The target was a CAP domain-containing protein from Myxococcota, possibly a single domain of it: MNRHRSTGYMCASGPKMSVPPLTMDPAARVAARCHSQDMAENDFFSHTGSDGSSFSTRMRRAGYSGSPRNENIAAGNAGGVASTGQWMGSSTGHCDAVMASGNSDVGIGYFRLSGTRWTHYWTAVFGR

The starting binder was an antibody Fv: VH: EVHLQQSGPELVKPGASVKMSCKTSGYTFTDYVMHWMKQSHGKSLEWIGGILPVFDLTTYNQKFKVRATLTVGRSSSTAYMDLRSLTSEDSAVYYCVREGKGGYYGLEVWGAGTTVTVSS VL: DIVLTQSPGSLTVSLGQRATISCRASESVKRKSRNRMHWYQQKPGQSPKLLIYRASNLYFGIPARFNGSGSGTDFALTINPVEADDVATYFCQQNANGRITFGGGTKLEIK

Computed backbone of the complex, before any changes:
């Protein structure tokens, strides 16, 4: 992610100028990892948790002290580079979330569960 | 209102291919997995595969993997299935089926089906 | 693949009676305390309709006389009381391992 932020990127919505790097937040990471685990273990793919929670609720439960802003989810790829590529190539706003100048914090969570539909689940949550 | 409009019936010869469509409306197409099912007359359902439109992620029943291809047209909110090398055993009704959001509610919305008849 | 075996293949019941349809999985379809078993109704000439999701949860608009039960490998659909509108074939379906399979179906007839 920070490579694209440092150089700028052409999202489907238009050009994005270079922006400051994101800082990894441990609470955001917990929220993201738990959501990836939830999607894998309960075999679903959604921003809404199996308990009905939003990403912002999950971030606050995990102790994130900033303002939650965005969430990206992905599945099917084992590598973080490939999963970021899914978001950067997307026309659905995932690239915009990665490039947003208003975001300063990120938490990235991965969960792998063999025998599920997609096996590899990724969540990135963003805040400031 | 969620609606799945499947393409019309197909009459084809052995060895041919068919490409059927499932045009969707009433929901955010990219958010839901679309499945394809086969039902031979008087028989149970067989799962062919599913596609997650936001990333073109596919899963296939191994039985169909070499002959079936699932694709989507995101701008038209349409799912497609291309089934190749048809035999008389492929004569069936084929359903597109949207699973519930995140998979929570099972196989929630069914198309009316596309009848494929393979004549010898 | 997880094989689902339904029994009976068909059953005939009188109006107002109880009908019970069994579905047995070749391996557990329970994942993290949730049973990945679902039930569908298919009337002649129609597409299947979701009745029960995750073993025991009634889908929207489905009458309370439909009831799902069971866990792990053994599941049942109970219809009580059976009404004329219930003449159909019923299928169980699992999605526990990312691969979908269906039971062979059970035809319900009224007599």
């Amino acid at each position: 992610m920070n490579r694209h932020r440092s150089t700028g990127y052409m999202c489907a919505s238009g050009p994005k100028m270079s922006v400051p790097p994101l800082t990894m937040d441990p609470a955001a990471r917990v929220a993201a990892r738990c959501h990836s685990q939830d999607m894998a273990e309960n075999d679903f793919f959604s921003h809404t948790g199996s308990d009905g929670s939003s990403f912002s609720t999950r971030m606050r439960r995990a102790g994130y002290s900033g303002s939650p802003r965005n969430e990206n989810i992905a599945a099917g790829n084992a590598g973080g580079v490939a999963s970021t590529g899914q978001w950067m190539g997307s026309s659905t706003g995932h690239c915009d979330a990665v490039m947003a100048s208003g975001n300063s914090d990120v938490g990235i969570g991965y969960f792998r569960l063999s025998g599920t539909r997609w096996t590899h689940y990724w969540t990135a949550v963003f805040g400031r | 209102e969620v609606h799945l409009q499947q393409s019309g019936p197909e009459l084809v010869k052995p060895g041919a291919s068919v490409k059927m469509s499932c045009k969707t409306s009433g929901y955010t197409f990219t958010d839901y997995v679309m499945h394809w099912m086969k039902q031979s007359h008087g028989k149970s359902l067989e799962w062919i595969g599913g596609i997650l439109p936001v990333f073109d992620l596919t899963t296939y029943n191994q039985k169909f993997k070499v002959r079936a291809t699932l694709t989507v047209g995101r701008s038209s909110s349409t799912a497609y299935m291309d089934l190749r090398s048809l035999t008389s055993e492929d004569s069936a009704v084929y359903y597109c089926v949207r699973e519930g959001k995140g998979g929570y509610y099972g196989l929630e919305v069914w198309g009316a089906g596309t009848t494929v008849t393979v004549s010898s | 693949d997880i094989v689902l075996t339904q029994s009976p293949g068909s059953l005939t019941v009188s109006l107002g009676q109880r009908a019970t349809i069994s579905c047995r999985a070749s391996e557990s379809v329970k994942r993290k305390s949730r049973n990945r078993m679902h039930w569908y109704q298919q009337k002649p000439g129609q597409s299947p309709k979701l009745l029960i999701y995750r073993a025991s949860n009634l889908y929207f608009g489905i009458p309370a006389r439909f009831n799902g039960s069971g866990s792990g490998t053994d599941f049942a659909l109970t219809i009580n009381p059976v009404e004329a509108d219930d003449v159909a074939t019923y299928f169980c379906q699992q999605n526990a391992n990312g691969r979908i399979t269906f039971g062979g179906g059970t035809k319900l007839e009224i007599k």

Numbering is sequential along each chain. H: and L: mark the antibody's heavy and light chains, and residues without a prefix belong to the target. Every structure and binding outcome here was computed, not measured.

At the start, CDR-H2 covered a largely hydrophobic patch. H:Phe55 lay against Phe45, Ala74, Gln86, Trp87 and His94, while H:Leu52, H:Leu57 and H:Thr59 gathered around Trp118. Nearby, H:Glu99 formed a salt bridge with Arg117. CDR-L1 met a polar stretch, where L:Lys32 paired with Glu41 and L:Arg36 touched Asn42 and Asp43. This design was the first baseline, the best design so far against which a round was compared.

Round 1 changed H:glycine 102 to isoleucine, L:lysine 32 to serine, L:arginine 36 to threonine and L:asparagine 97 to aspartate. With these mutations, the binder was predicted to hold the target about as firmly. The isoleucine gave CDR-H3 packing against Phe44 and Ser50, where glycine had only grazed the surface. However, L:Ser32 traded the Glu41 salt bridge for a backbone hydrogen bond, and L:Thr36 lost contact. Gains and losses may have cancelled, and the baseline stayed.

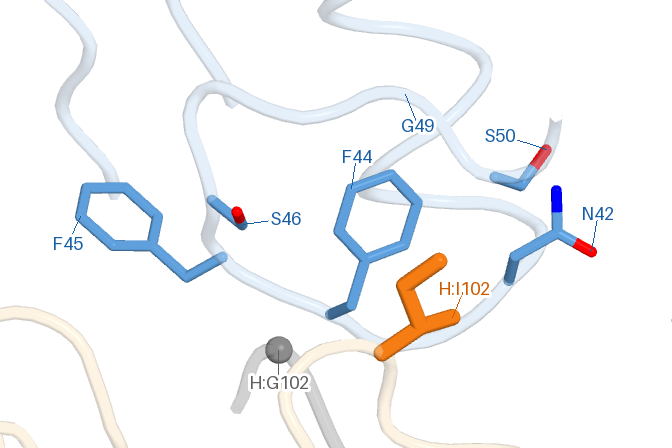
H:glycine 102 to isoleucine near Phe44 and Ser50, with the old side chain gray, the new one orange and target residues blue. Only one of the repeated predictions is pictured each time, with dashes for its possible hydrogen bonds; the discussion ignores those that don't recur across predictions.

Round 2 changed H:threonine 59 to glutamate and L:arginine 54 to asparagine. Predicted affinity turned out lower. The threonine had rested on Arg117 and Trp118, while L:Arg54 had no steady contact. Glutamate beside an arginine looks attractive, but a charge may sit poorly against a tryptophan ring. The variant had no reliable pose in which to check this.

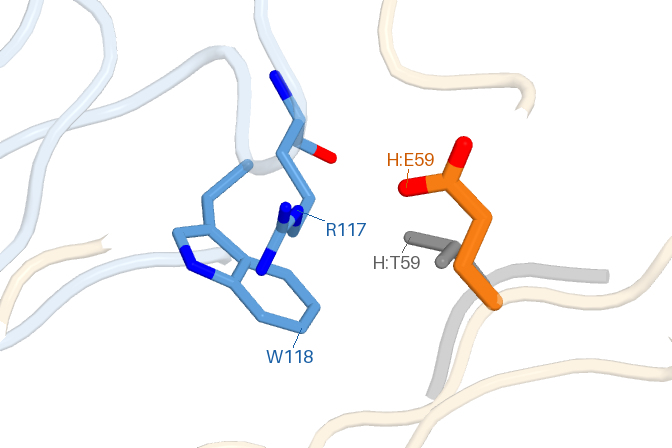
H:threonine 59 to glutamate beside Arg117 and Trp118.

Round 3 changed H:leucine 57 to tryptophan and L:alanine 96 to phenylalanine. This variant probably bound far worse, according to the model, which could not place it confidently. The leucine had fitted against Ala75 and Trp118, where a double ring may have been too bulky. Enlarging L:Ala96, which had no steady target contact, could also have disturbed CDR-L3.

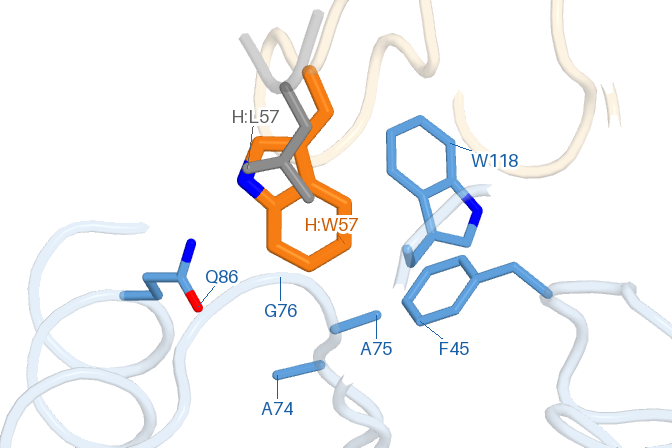
H:leucine 57 to tryptophan near Ala75, Gly76 and Trp118.

Round 4 introduced H:phenylalanine 55 to tryptophan, H:glycine 102 to asparagine, L:arginine 31 to lysine and L:arginine 36 to phenylalanine. Predicted binding declined, and the pose became uncertain. Tryptophan kept position 55 aromatic but may have outgrown the space between Phe45 and Trp87. Phenylalanine at L:36 also could not replace arginine's hydrogen bond to the Asn42 backbone.

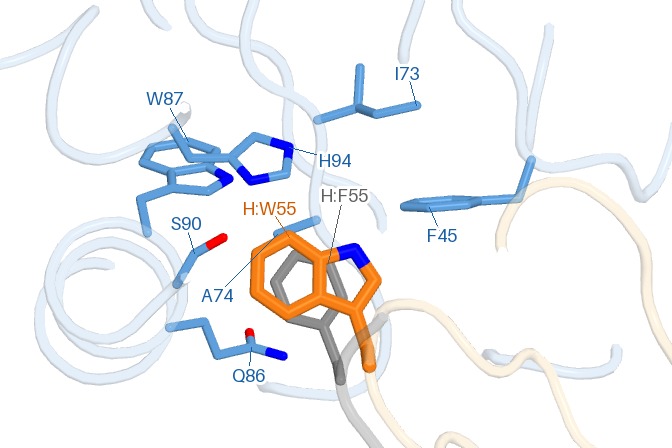
H:phenylalanine 55 to tryptophan among Phe45, Gln86, Trp87 and His94.

Round 5 paired H:valine 33 to tyrosine with L:arginine 36 to leucine. The result was a large loss of predicted affinity, with no dependable pose. The valine, in CDR-H1, had only brushed Arg117 and Trp118, but light contact need not mean room for a ring. The leucine, meanwhile, offered nothing polar to Asn42 and Asp43.

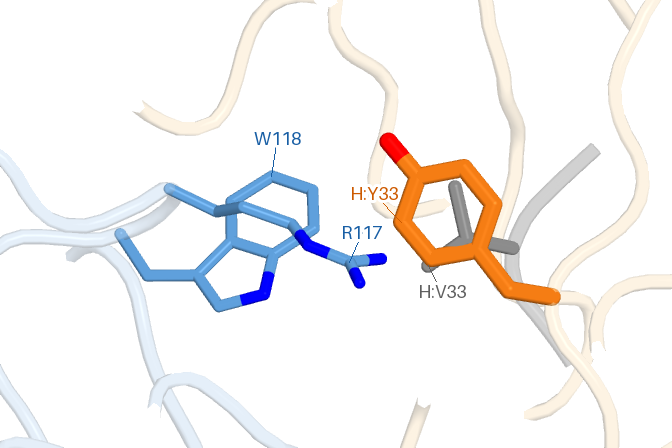
H:valine 33 to tyrosine beside Arg117 and Trp118.

Round 6 changed H:valine 33 to leucine, H:valine 54 to isoleucine, H:glutamate 99 to phenylalanine and L:asparagine 95 to tyrosine. Binding was expected to be much poorer, and no clear arrangement emerged. Removing the glutamate's salt bridge to Arg117 was the most obvious chemical cost, although the other mutations all added bulk where contact had been faint.

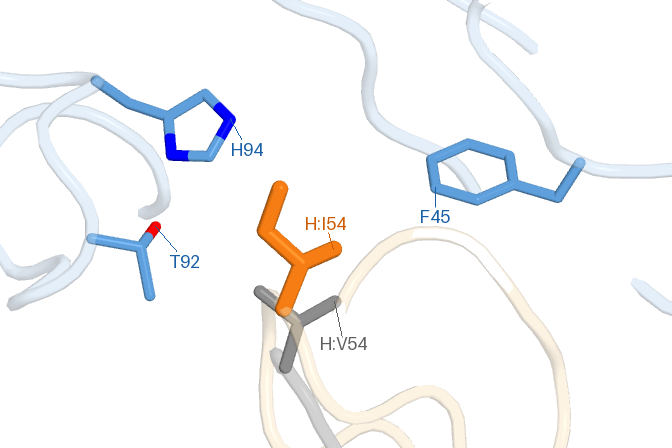
H:valine 54 to isoleucine near Phe45, Thr92 and His94.

Round 7 combined H:phenylalanine 55 to isoleucine, H:leucine 57 to phenylalanine, H:glycine 102 to glutamate and L:arginine 34 to aspartate. The modelled binder held the target far less firmly and lacked a trustworthy pose. CDR-H2 stayed hydrophobic, but moving its ring from position 55 to 57 may have spoiled the fit. Both new acids also replaced residues near Asp43, which could have repelled them.

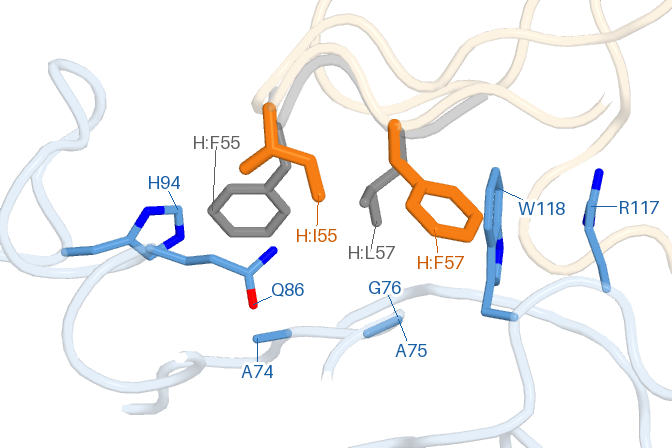
H:phenylalanine 55 to isoleucine and H:leucine 57 to phenylalanine near Ala74, Gln86 and Trp118, with the variant laid onto the earlier design's pose.

Round 8 changed H:leucine 57 to tyrosine, L:arginine 31 to histidine, L:asparagine 97 to serine and L:glycine 98 to aspartate. Computed affinity came out much lower, again without a settled pose. Every aromatic tried at H:57 had now accompanied a large drop, suggesting limited room beside Ala75 and Trp118, though none was tested alone.

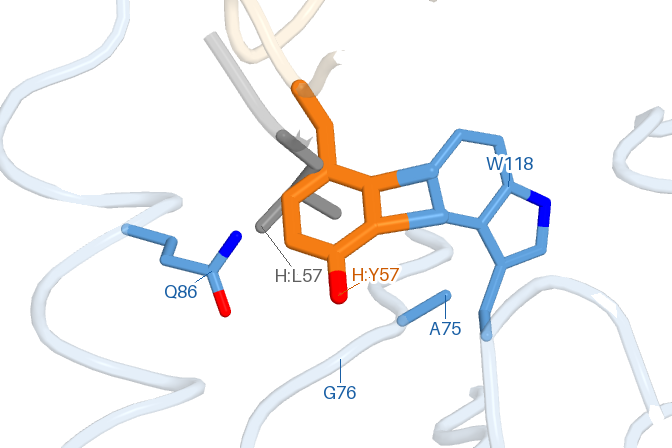
H:leucine 57 to tyrosine near Ala75, Gln86 and Trp118.

Round 9 changed H:tyrosine 104 to tryptophan, L:arginine 36 to serine, L:glycine 98 to serine and L:arginine 99 to glutamine. The variant was predicted to bind better and became the baseline. Where the tyrosine had made no steady contact, tryptophan's broader ring settled on Phe44 and Ser50. H:Gly102 also gained a backbone-to-backbone hydrogen bond with Phe45. These contacts plausibly explained the gain, since L:Ser98 still only skimmed the target and L:Gln99 stayed clear. L:Ser36 gave up the arginine's contacts, so those were evidently dispensable here.

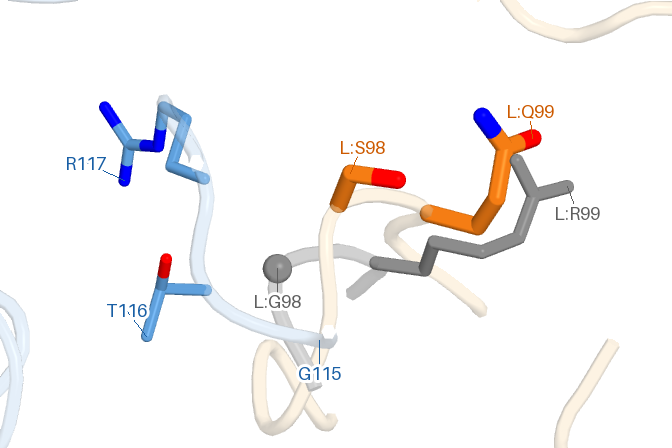
L:glycine 98 to serine and L:arginine 99 to glutamine near Gly115, Thr116 and Arg117.

Round 10 introduced H:phenylalanine 55 to threonine and H:glycine 102 to arginine. Predicted binding fell sharply, and the antibody could not be placed with confidence. Threonine was probably too small and polar to replace the ring, and arginine may have disrupted the close backbone approach to Phe45.

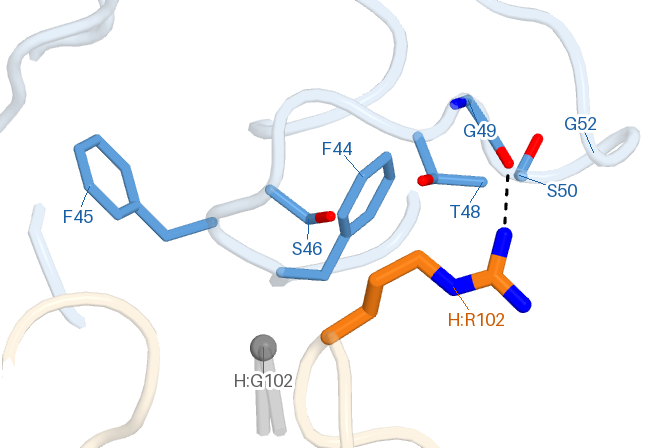
H:glycine 102 to arginine near Phe44, Phe45 and Ser46.

Round 11 changed H:threonine 30 to isoleucine, H:aspartate 56 to asparagine, H:threonine 58 to lysine and L:tyrosine 59 to alanine. These brought a gain in predicted affinity, and all were carried forward. The more hydrophobic H:Ile30 reached Thr92, which the threonine had not steadily touched. The other mutated residues made little or no contact. Elsewhere, framework residue H:Arg74 hydrogen-bonded to Ser91 and L:Arg34 to the Asp43 backbone, so part of the benefit may have been indirect.

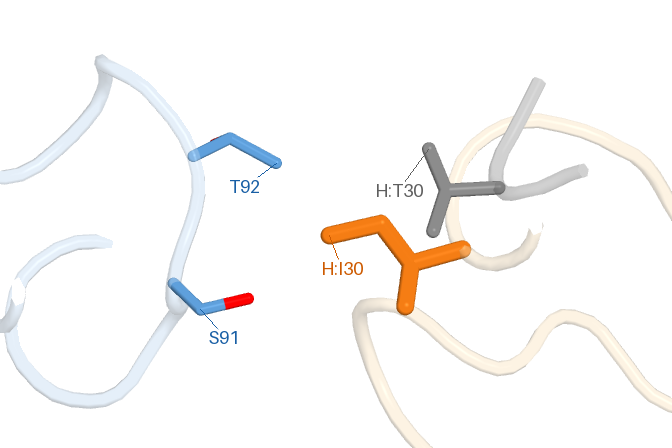
H:threonine 30 to isoleucine beside Ser91 and Thr92.

Round 12 changed H:valine 33 to glutamine and H:phenylalanine 55 to leucine. Binding was expected to be far poorer. The glutamine gained a hydrogen bond to Arg117 and packed against Trp118, but H:Leu52 lost its hold on that tryptophan. H:Leu55 kept Phe45, Ala74 and Gln86 while losing Trp87 and His94. A new hydrogen bond apparently could not repay the lost aromatic packing.

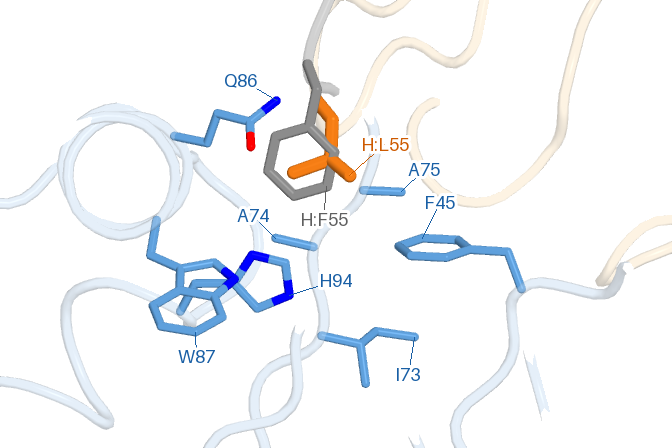
H:phenylalanine 55 to leucine among Phe45, Ala74, Gln86, Trp87 and His94.

Round 13 paired H:glycine 102 to glutamine with L:serine 33 to glycine. The binder's predicted hold on the target was much weaker. Glutamine reached Phe44, Ser46 and the Thr48 backbone, but the backbone bond to Phe45 disappeared. In CDR-L1, the serine had been hydrogen-bonding to Asn42, and glycine let go. Either loss could have mattered, despite new contacts from L:Arg34 to Asn42 and L:Ser98 to Arg117.

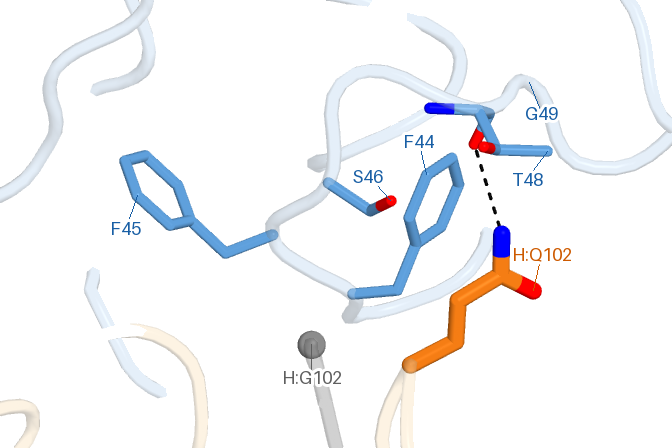
H:glycine 102 to glutamine near Phe44, Phe45, Ser46 and Thr48.

Round 14 changed H:leucine 52 to methionine and L:asparagine 97 to glutamate. Modelled affinity turned out lower. Methionine touched Phe45 and Trp118 just as leucine had, and L:97 remained marginal, so the contacts did not explain the decline. Methionine's greater flexibility or the added charge may have contributed.

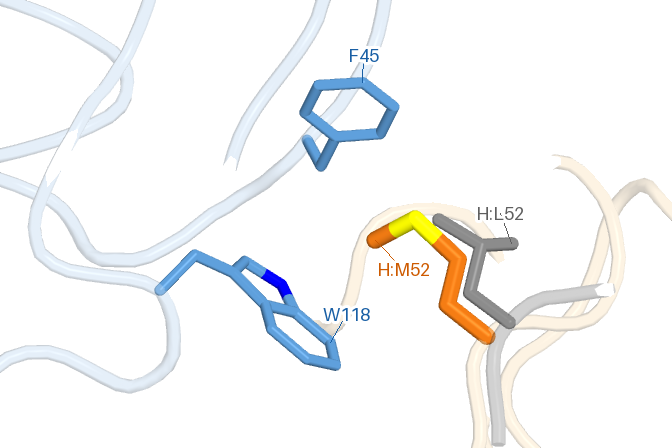
H:leucine 52 to methionine beside Phe45 and Trp118.

Round 15 changed H:glycine 106 to aspartate and L:arginine 34 to histidine. The variant probably bound better, by prediction, and became the baseline. Histidine exchanged arginine's hydrogen bonds to the Asn42 and Asp43 backbone for ring packing on Asn42 and Ser50. The aspartate made no steady contact but may have shaped CDR-H3, where the H:Gly103 backbone now bonded to Arg117. H:Phe55 added Ser90, H:Arg74 switched from Ser91 to the Ser90 backbone, and H:Ile30 left Thr92. Neither mutation could be credited alone.

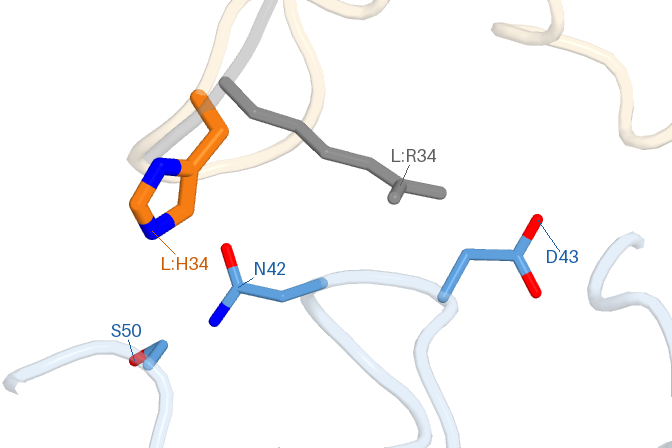
L:arginine 34 to histidine near Asn42, Asp43 and Ser50.

Round 16 introduced H:phenylalanine 55 to isoleucine, H:lysine 58 to arginine, H:glycine 103 to isoleucine and L:serine 98 to glycine. Predicted binding declined steeply. H:Ile55 retained only Phe45 and Gln86. H:Ile103 lost the bond to Arg117 and moved onto Phe44 and Ser50, apparently displacing H:Trp104 from Phe44. L:Ser98 had by now been hydrogen-bonding to Asp43 and the backbone of Gly115 and Arg117, and glycine kept only a link to Asp43.

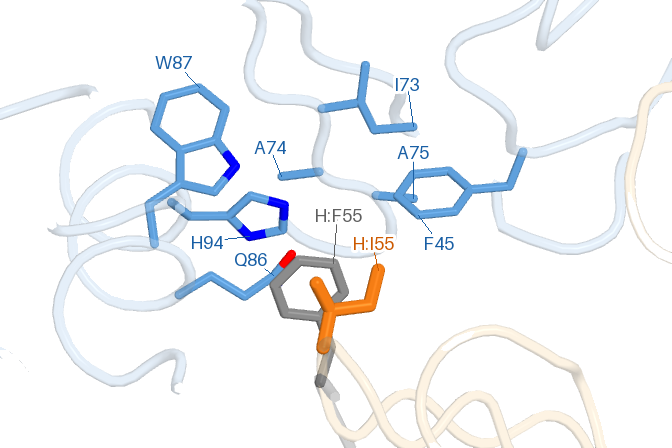
H:phenylalanine 55 to isoleucine among Phe45, Gln86, Trp87 and His94.

The best design was that of round 15, which carried the mutations of rounds 9, 11 and 15. It had a confidently modelled interface and was predicted to bind far better than the start: VH: EVHLQQSGPELVKPGASVKMSCKTSGYTFIDYVMHWMKQSHGKSLEWIGGILPVFNLKTYNQKFKVRATLTVGRSSSTAYMDLRSLTSEDSAVYYCVREGKGGWYDLEVWGAGTTVTVSS VL: DIVLTQSPGSLTVSLGQRATISCRASESVKRKSHNSMHWYQQKPGQSPKLLIYRASNLAFGIPARFNGSGSGTDFALTINPVEADDVATYFCQQNANSQITFGGGTKLEIK

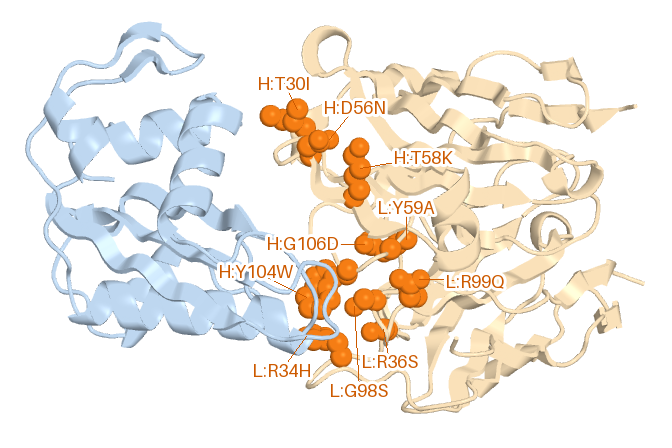
The whole final complex, with the target pale blue, the binder pale orange and side chains that differ from the start as orange spheres.

For this target, the predictions favored a closely fitted hydrophobic core: phenylalanine at H:55 against Phe45, Trp87 and His94, with leucines at H:52 and H:57 and threonine at H:59 around Trp118. In CDR-H3 they favored tryptophan at H:104 on Phe44 and Ser50, and glycines at H:102 and H:103 that let the backbone approach, although isoleucine at H:102 was tolerated in an early combination.

Around that core, the favored partners were polar. Arg117 took a salt bridge from H:Glu99, and both it and Asp43 took hydrogen bonds from H:Tyr105 and L:Ser98. Glu41 paired with L:Lys32, while Asn42 met L:Ser33 and L:His34.

The predictions argued against replacing H:Phe55, putting aromatics at H:57, enlarging H:Val33, adding long polar side chains at H:102 or placing hydrophobic ones at L:36. Because mutations always came in groups, these are inferences, firmest where the same pattern recurred.